Biochemist: The target is flavodoxin from Paraferrimonas, and the site is crowded with carboxylates. How does a nanobody cover groups that are so costly to take out of water?

Target sequence: MNRVTLVYGTVYGSAESVAESLEAYFIEQGLTTSLIEEATIDDITQLSPQEDLLIVITSTTGQGDLPETIYPLHQQLSEQFPLLNGLPFKVVALGDSSYTDSYCGAGQKMQTLLEELQGKPLSSMLAIDSLETMEPEQDALAWAQSFIEQRHDASVA

Starting nanobody: QVQLVESGGGLVQPGGSLRLSCAASGFTLSKLGNYWVRQAPGKGPEWLSHMGTGNGYIKYTDSVKGRFTISRDNAKNTLYLQMNSLKPDDTAVYYCVAIEHRRPSEVYWGQGTQVTVSS

Here is the predicted structure of the unmutated complex.
Amino acid sequence: MNRVTLVYGTVYGSAESVAESLEAYFIEQGLTTSLIEEATIDDITQLSPQEDLLIVITSTTGQGDLPETIYPLHQQLSEQFPLLNGLPFKVVALGDSSYTDSYCGAGQKMQTLLEELQGKPLSSMLAIDSLETMEPEQDALAWAQSFIEQRHDASVA
Amino acid sequence: QVQLVESGGGLVQPGGSLRLSCAASGFTLSKLGNYWVRQAPGKGPEWLSHMGTGNGYIKYTDSVKGRFTISRDNAKNTLYLQMNSLKPDDTAVYYCVAIEHRRPSEVYWGQGTQVTVSS
Repeated sequence: MNRVTLVYGTVYGSAESVAESLEAYFIEQGLTTSLIEEATIDDITQLSPQEDLLIVITSTTGQGDLPETIYPLHQQLSEQFPLLNGLPFKVVALGDSSYTDSYCGAGQKMQTLLEELQGKPLSSMLAIDSLETMEPEQDALAWAQSFIEQRHDASVA
Repeated sequence: QVQLVESGGGLVQPGGSLRLSCAASGFTLSKLGNYWVRQAPGKGPEWLSHMGTGNGYIKYTDSVKGRFTISRDNAKNTLYLQMNSLKPDDTAVYYCVAIEHRRPSEVYWGQGTQVTVSS
């Protein structure tokens, strides 16, 4: 009924592992779920604001830079600037807080761009700090569980 | 055509060990997310362990961390769960699950194998 689309950017596989954990969780919750390894602009613009949720999971490289696996998507979106008409989205950012000036910068770039494109953020970006956890999947799953609980309460009302 | 077949379940005493196997046919396990899931009577499914696509990240839920070990033999296209220090609370049907990342993702379940931990 509701559809979830997961896209990710990763250097060492942590964002991929988080994305796969969320995929399994949303499938268990009975949602139609897609995990897209090499997302392009068409994968975003085909989504329906009424039926689809976009989740972007990305690590950060360099000085707040997007990984090469998601940088092309950001570039295509920036250049073509398709309006998303209120497409609901969530950004899950992996970072290392010892880099205070650039912490989760890739996630912030995606958050800002999706807002500029008139996406509707579900909430503020989730920032997961590698200094605080070796298991970022647990933090992402906690958010997803809270989201599902809130969605259930709203649909009952 | 696509099939996951679990084996290795049975009755075991508390503190004992079992090794579950899951033989896959019709696809290559290393190209999918691999999971072990258990369901105890009257409870919802509990996703115990995850071996991700490719070389795969390996993760465990807290209830089995340190006692259970997921592994895969790519030549045999077989997933394993080594279960040590078994407790009565580990009694459940254990399922092998594979998820193919598609639009939408496709989920394949085995038939399950019963594990009973009892004195």

Structural biologist: We can take it one swap at a time, each made on the running best. The structures and binding effects all come from a prediction model, so they are plausible guesses rather than measurements. Numbering is sequential along each chain, not an antibody scheme.

Biochemist: The first candidate is I99L, in CDR3. The isoleucine rests against target E23, A24 and I27. What happens?

Structural biologist: Predicted affinity decreases sharply, and the nanobody can no longer be placed reliably. Leucine is just as large, so this helical surface probably needs isoleucine's particular branching.

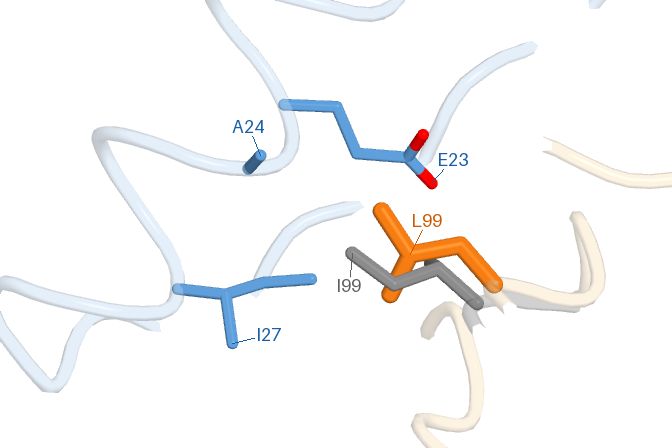
Binder swap I99L beside target E23, A24 and I27, with the old side chain gray, the new one orange and target residues blue. The close-ups each come from a single predicted structure, whose polar contacts are dashed; only those that persist from model to model count as bonds in the text.

Biochemist: What about T53A in CDR2, where threonine hydrogen-bonds to target E20?

Structural biologist: It ranks about the same, so the start remains the running best. Alanine only grazes target E16 and E20. The hydroxyl's bond may be worth little more than the bonds to water it replaces.

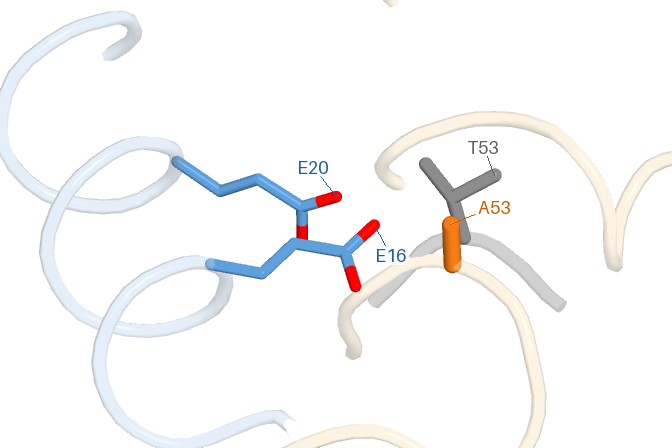
Binder swap T53A beside target E16 and E20.

Biochemist: In CDR3, H101 hydrogen-bonds to target E20 and E23 and lies against E20 and L35. How does H101R fare?

Structural biologist: It brings a predicted gain and becomes the running best. Arginine gives up the bond to target E23 but keeps L35, hydrogen-bonds to Y8, lies along E16 and forms salt bridges with E16 and E20. Its reach and dependable positive charge likely suit this acidic cluster.

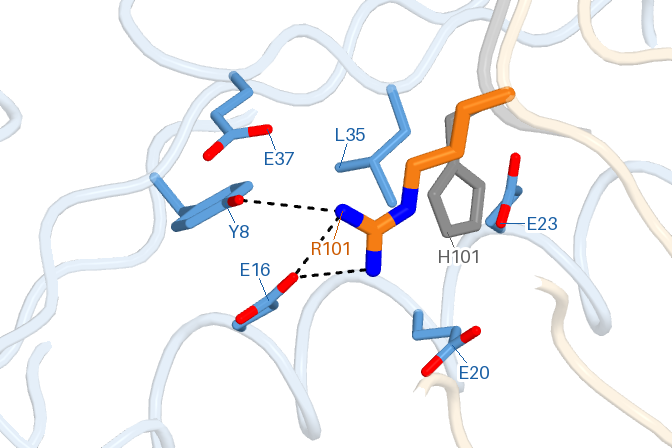
Binder swap H101R among target Y8, E16, E20, E23, L35 and E37.

Biochemist: And R101E, replacing the arginine that pairs with target E16 and E20?

Structural biologist: The calculation strongly disfavors it and finds no convincing complex. A carboxylate would presumably be repelled by those glutamates.

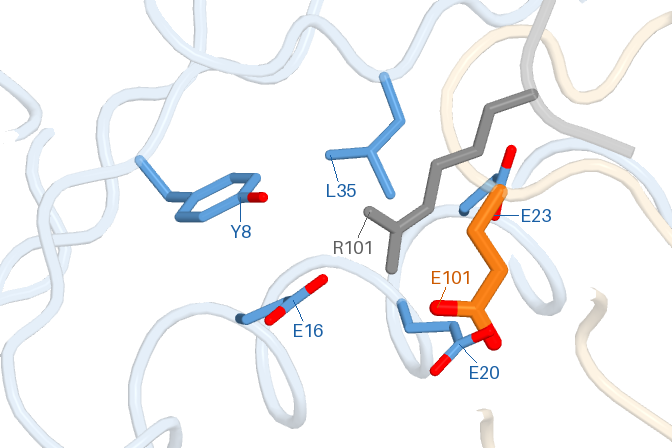
Binder swap R101E, overlaid on the earlier pose, with target Y8, E16, E20, E23 and L35.

Biochemist: Binder R102 only brushes target S34. What does R102K do?

Structural biologist: Predicted affinity is essentially unchanged, and arginine stays. Lysine brushes the same serine. Elsewhere, binder Y57 stops packing against target S14, and binder K59 loses its salt bridge to target E137, apparently at little cost.

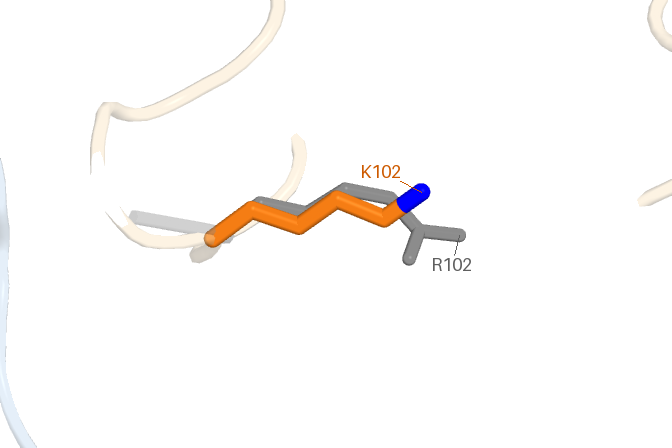
Binder swap R102K, with no target residue close enough to draw.

Biochemist: Binder R103 leans on target I36 and makes a salt bridge with D43. How about R103H?

Structural biologist: That candidate ranks worse. Histidine still meets target I36, but the salt bridge is gone, as is the packing of binder Y57 against target S14. A shorter, mostly neutral side chain is probably a poor partner for the aspartate.

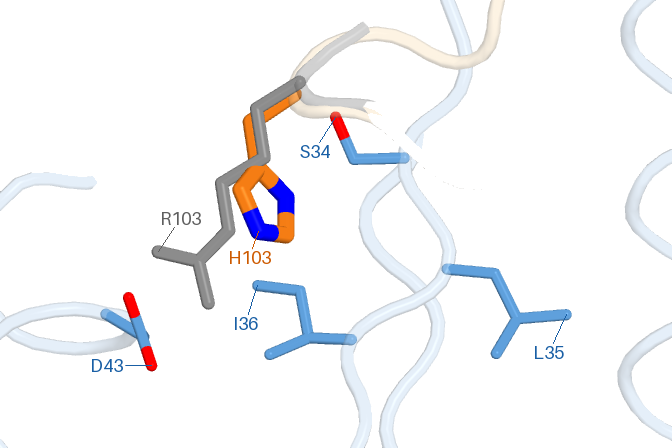
Binder swap R103H near target S34, L35, I36 and D43.

Biochemist: Binder S105 sits against target E23, hydrogen-bonds to it, and bonds to the backbone of target T33 through both its hydroxyl and its own backbone. What of S105K?

Structural biologist: It is predicted to impair binding severely, with no dependable placement. Serine seems to fasten CDR3 to a target strand at close range, where lysine may not fit despite its complementary charge.

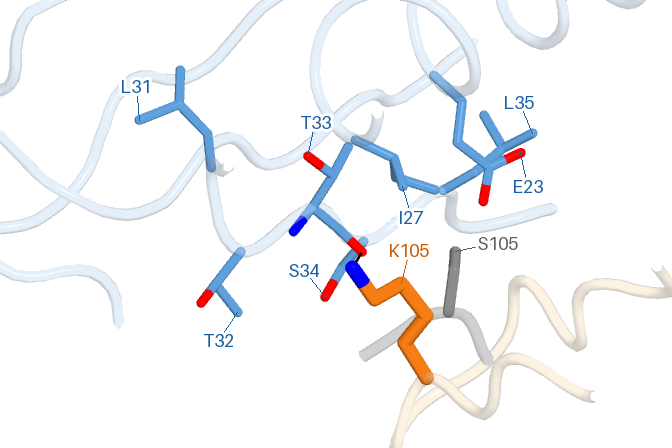
Binder swap S105K near target E23, I27 and L31 through L35.

Biochemist: Back at binder R103, with its contacts to target I36 and D43, what does R103L give?

Structural biologist: A large predicted loss, and the complex becomes uncertain. Leucine cannot pair with the aspartate, so both swaps here suggest that the salt bridge matters, though the contacts don't explain why leucine fares worse than histidine.

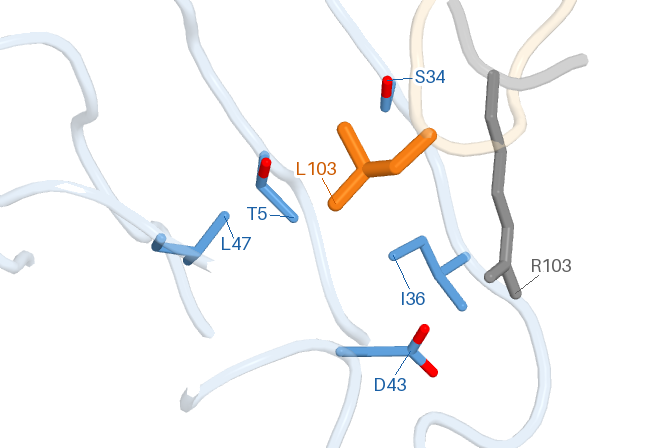
Binder swap R103L near target T5, S34, I36, D43 and L47.

Biochemist: Binder R101 touches target L35 as well as Y8 and the glutamates. How does R101L rank?

Structural biologist: Far worse, without a trustworthy binding arrangement. Leucine would probably cover the carboxylates while offering neither charge nor hydrogen bonds in return.

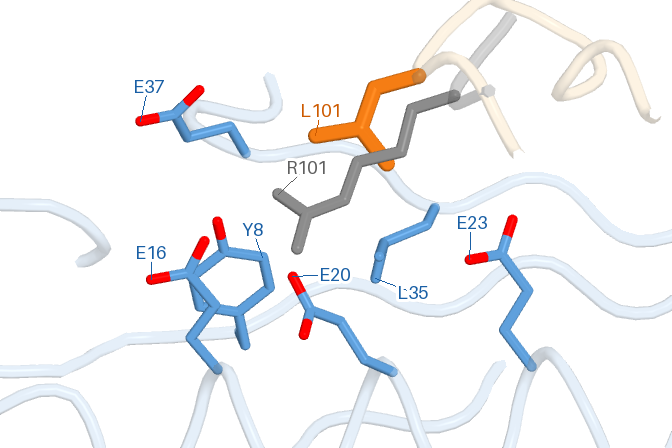
Binder swap R101L among target Y8, E16, E20, E23, L35 and E37.

Biochemist: Then P104D, where the binder's proline rests on target T32?

Structural biologist: Predicted affinity decreases steeply, and no clear docking emerges. Proline may hold the CDR3 turn in shape, while aspartate adds negative charge near an acidic surface. This swap cannot separate the two effects.

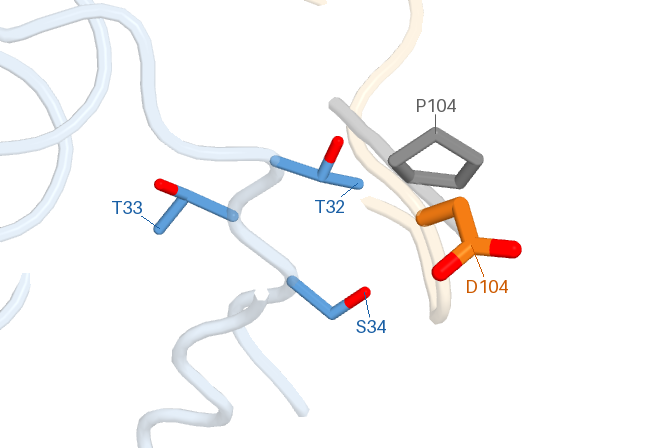
Binder swap P104D beside target T32, T33 and S34.

Biochemist: What about I99N, at the binder's contact with target E23, A24 and I27?

Structural biologist: It is heavily disfavored by the calculation. Asparagine hydrogen-bonds to target E23 and still touches I27, but loses A24, and the nanobody shifts. Binder Y57 gains a hydrogen bond to target S21 and stops packing against S14, while binder T53 loses its bonds to target E20. The new polar contacts apparently cannot replace a fitted hydrophobic anchor.

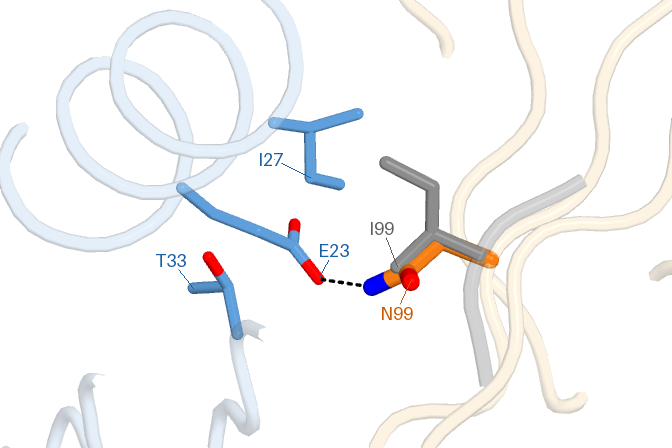
Binder swap I99N, with the old binder overlaid on the new pose, near target E23, I27 and T33.

Biochemist: S105T adds a methyl to the serine that bonds with target E23 and T33. What follows?

Structural biologist: The predicted loss is large, and the binding geometry is left unresolved. Keeping a hydroxyl is not enough. Together with lysine, this suggests there is little room beyond serine.

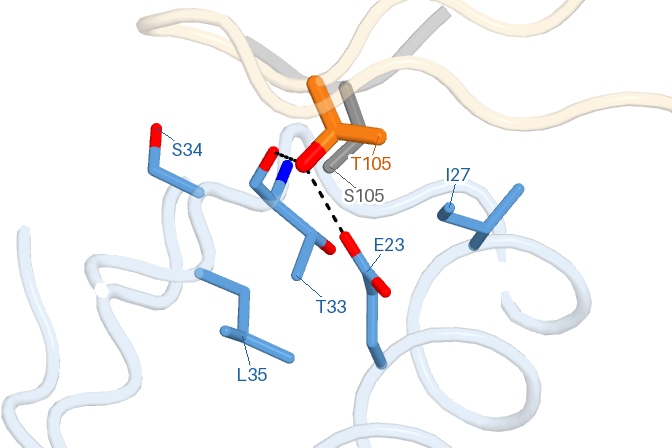
Binder swap S105T near target E23, I27, T33, S34 and L35.

Biochemist: In the running best, Y57 of CDR2 hydrogen-bonds to target S14 and lies against S14 and S17. And Y57I?

Structural biologist: The swap is predicted to improve binding, and joins H101R in the running best. Isoleucine forgoes the hydrogen bond and settles against target G13 and S17. A compact nonpolar side chain may fit more closely over these small residues at the start of the helix.

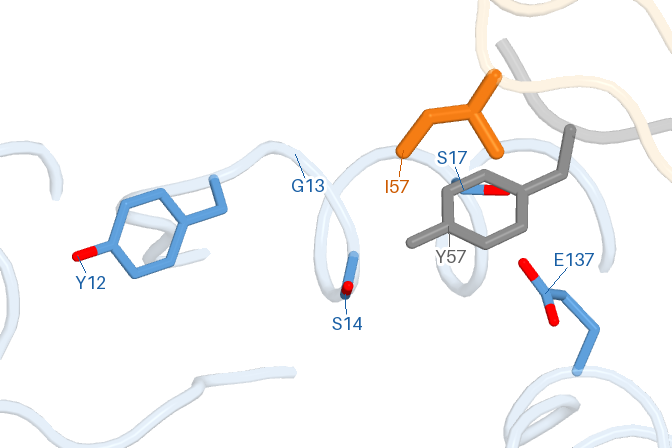
Binder swap Y57I near target Y12, G13, S14, S17 and E137.

Biochemist: Binder R101 now pairs with target E37 as well as E16 and E20, and still contacts Y8 and L35. What does R101P do?

Structural biologist: It ranks far worse and yields no credible complex. Proline removes the charge, as leucine does, and might also distort the loop.

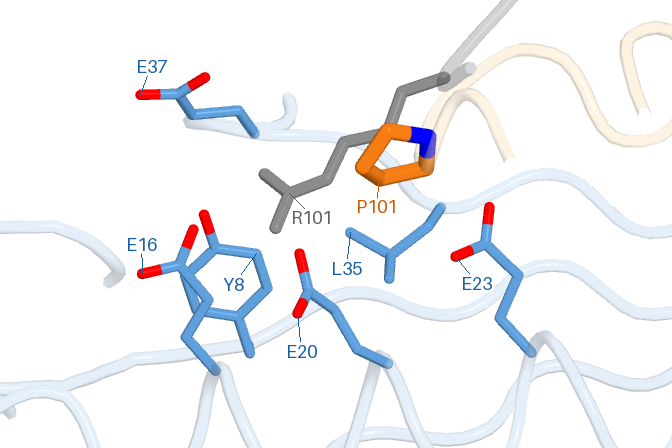
Binder swap R101P, overlaid on the earlier pose, with target Y8, E16, E20, E23, L35 and E37.

Biochemist: In CDR2, G52 hardly reaches target E20. How does G52V fare?

Structural biologist: Predicted affinity increases, and this candidate becomes the running best. Valine nestles against target E16, S17 and E20, probably filling space that glycine leaves empty. Even glutamates have methylene groups for a nonpolar side chain to lean on.

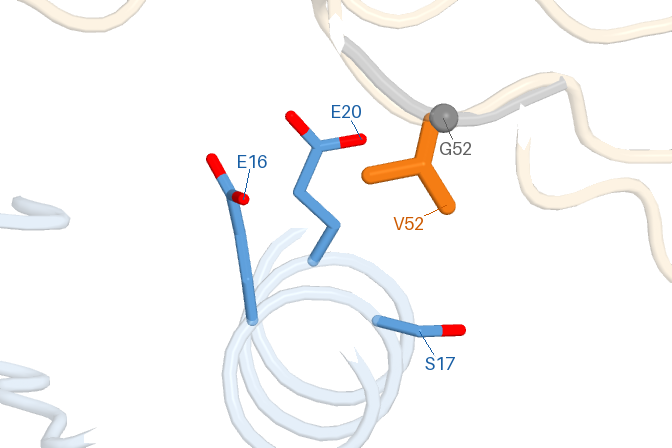
Binder swap G52V beside target E16, S17 and E20.

Biochemist: Which design is best overall?

Structural biologist: G52V/Y57I/H101R, which ranks far better than the start and has a confidently predicted interface.

Final nanobody: QVQLVESGGGLVQPGGSLRLSCAASGFTLSKLGNYWVRQAPGKGPEWLSHMVTGNGIIKYTDSVKGRFTISRDNAKNTLYLQMNSLKPDDTAVYYCVAIERRRPSEVYWGQGTQVTVSS

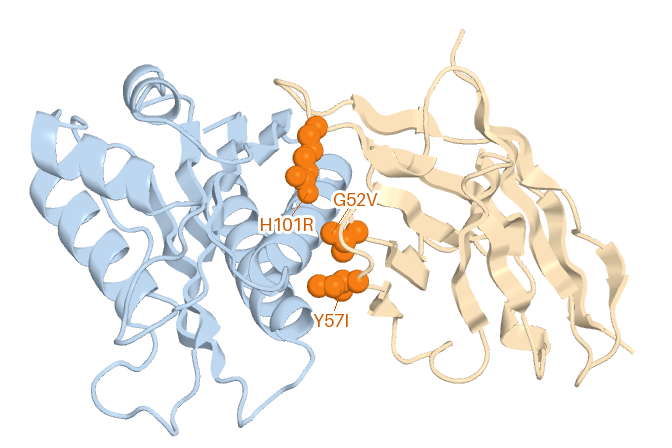
The whole final complex, with the target pale blue, the binder pale orange and the side chains from G52V/Y57I/H101R as orange spheres.

Biochemist: So what does this target want from a binder?

Structural biologist: The predictions favor positive charge where it can reach carboxylates: binder R101 among target E16, E20 and E37, and binder R103 at target D43. They also favor branched nonpolar side chains along the helix, with binder I57 over target G13 and S17, binder V52 over target E16, S17 and E20, and binder I99 over target E23, A24 and I27. Beside target T32 and T33, they favor keeping the binder's rigid P104 and small, hydrogen-bonding S105. Binder positions 53 and 102 look more forgiving, though only one swap probes each.

On the binder, the calculation disfavors acids at 101 or 104, giving up either arginine at 101 or 103, and enlarging S105. Even swaps as conservative as I99L and S105T carry large predicted losses, so on this acidic surface shape appears to matter alongside charge.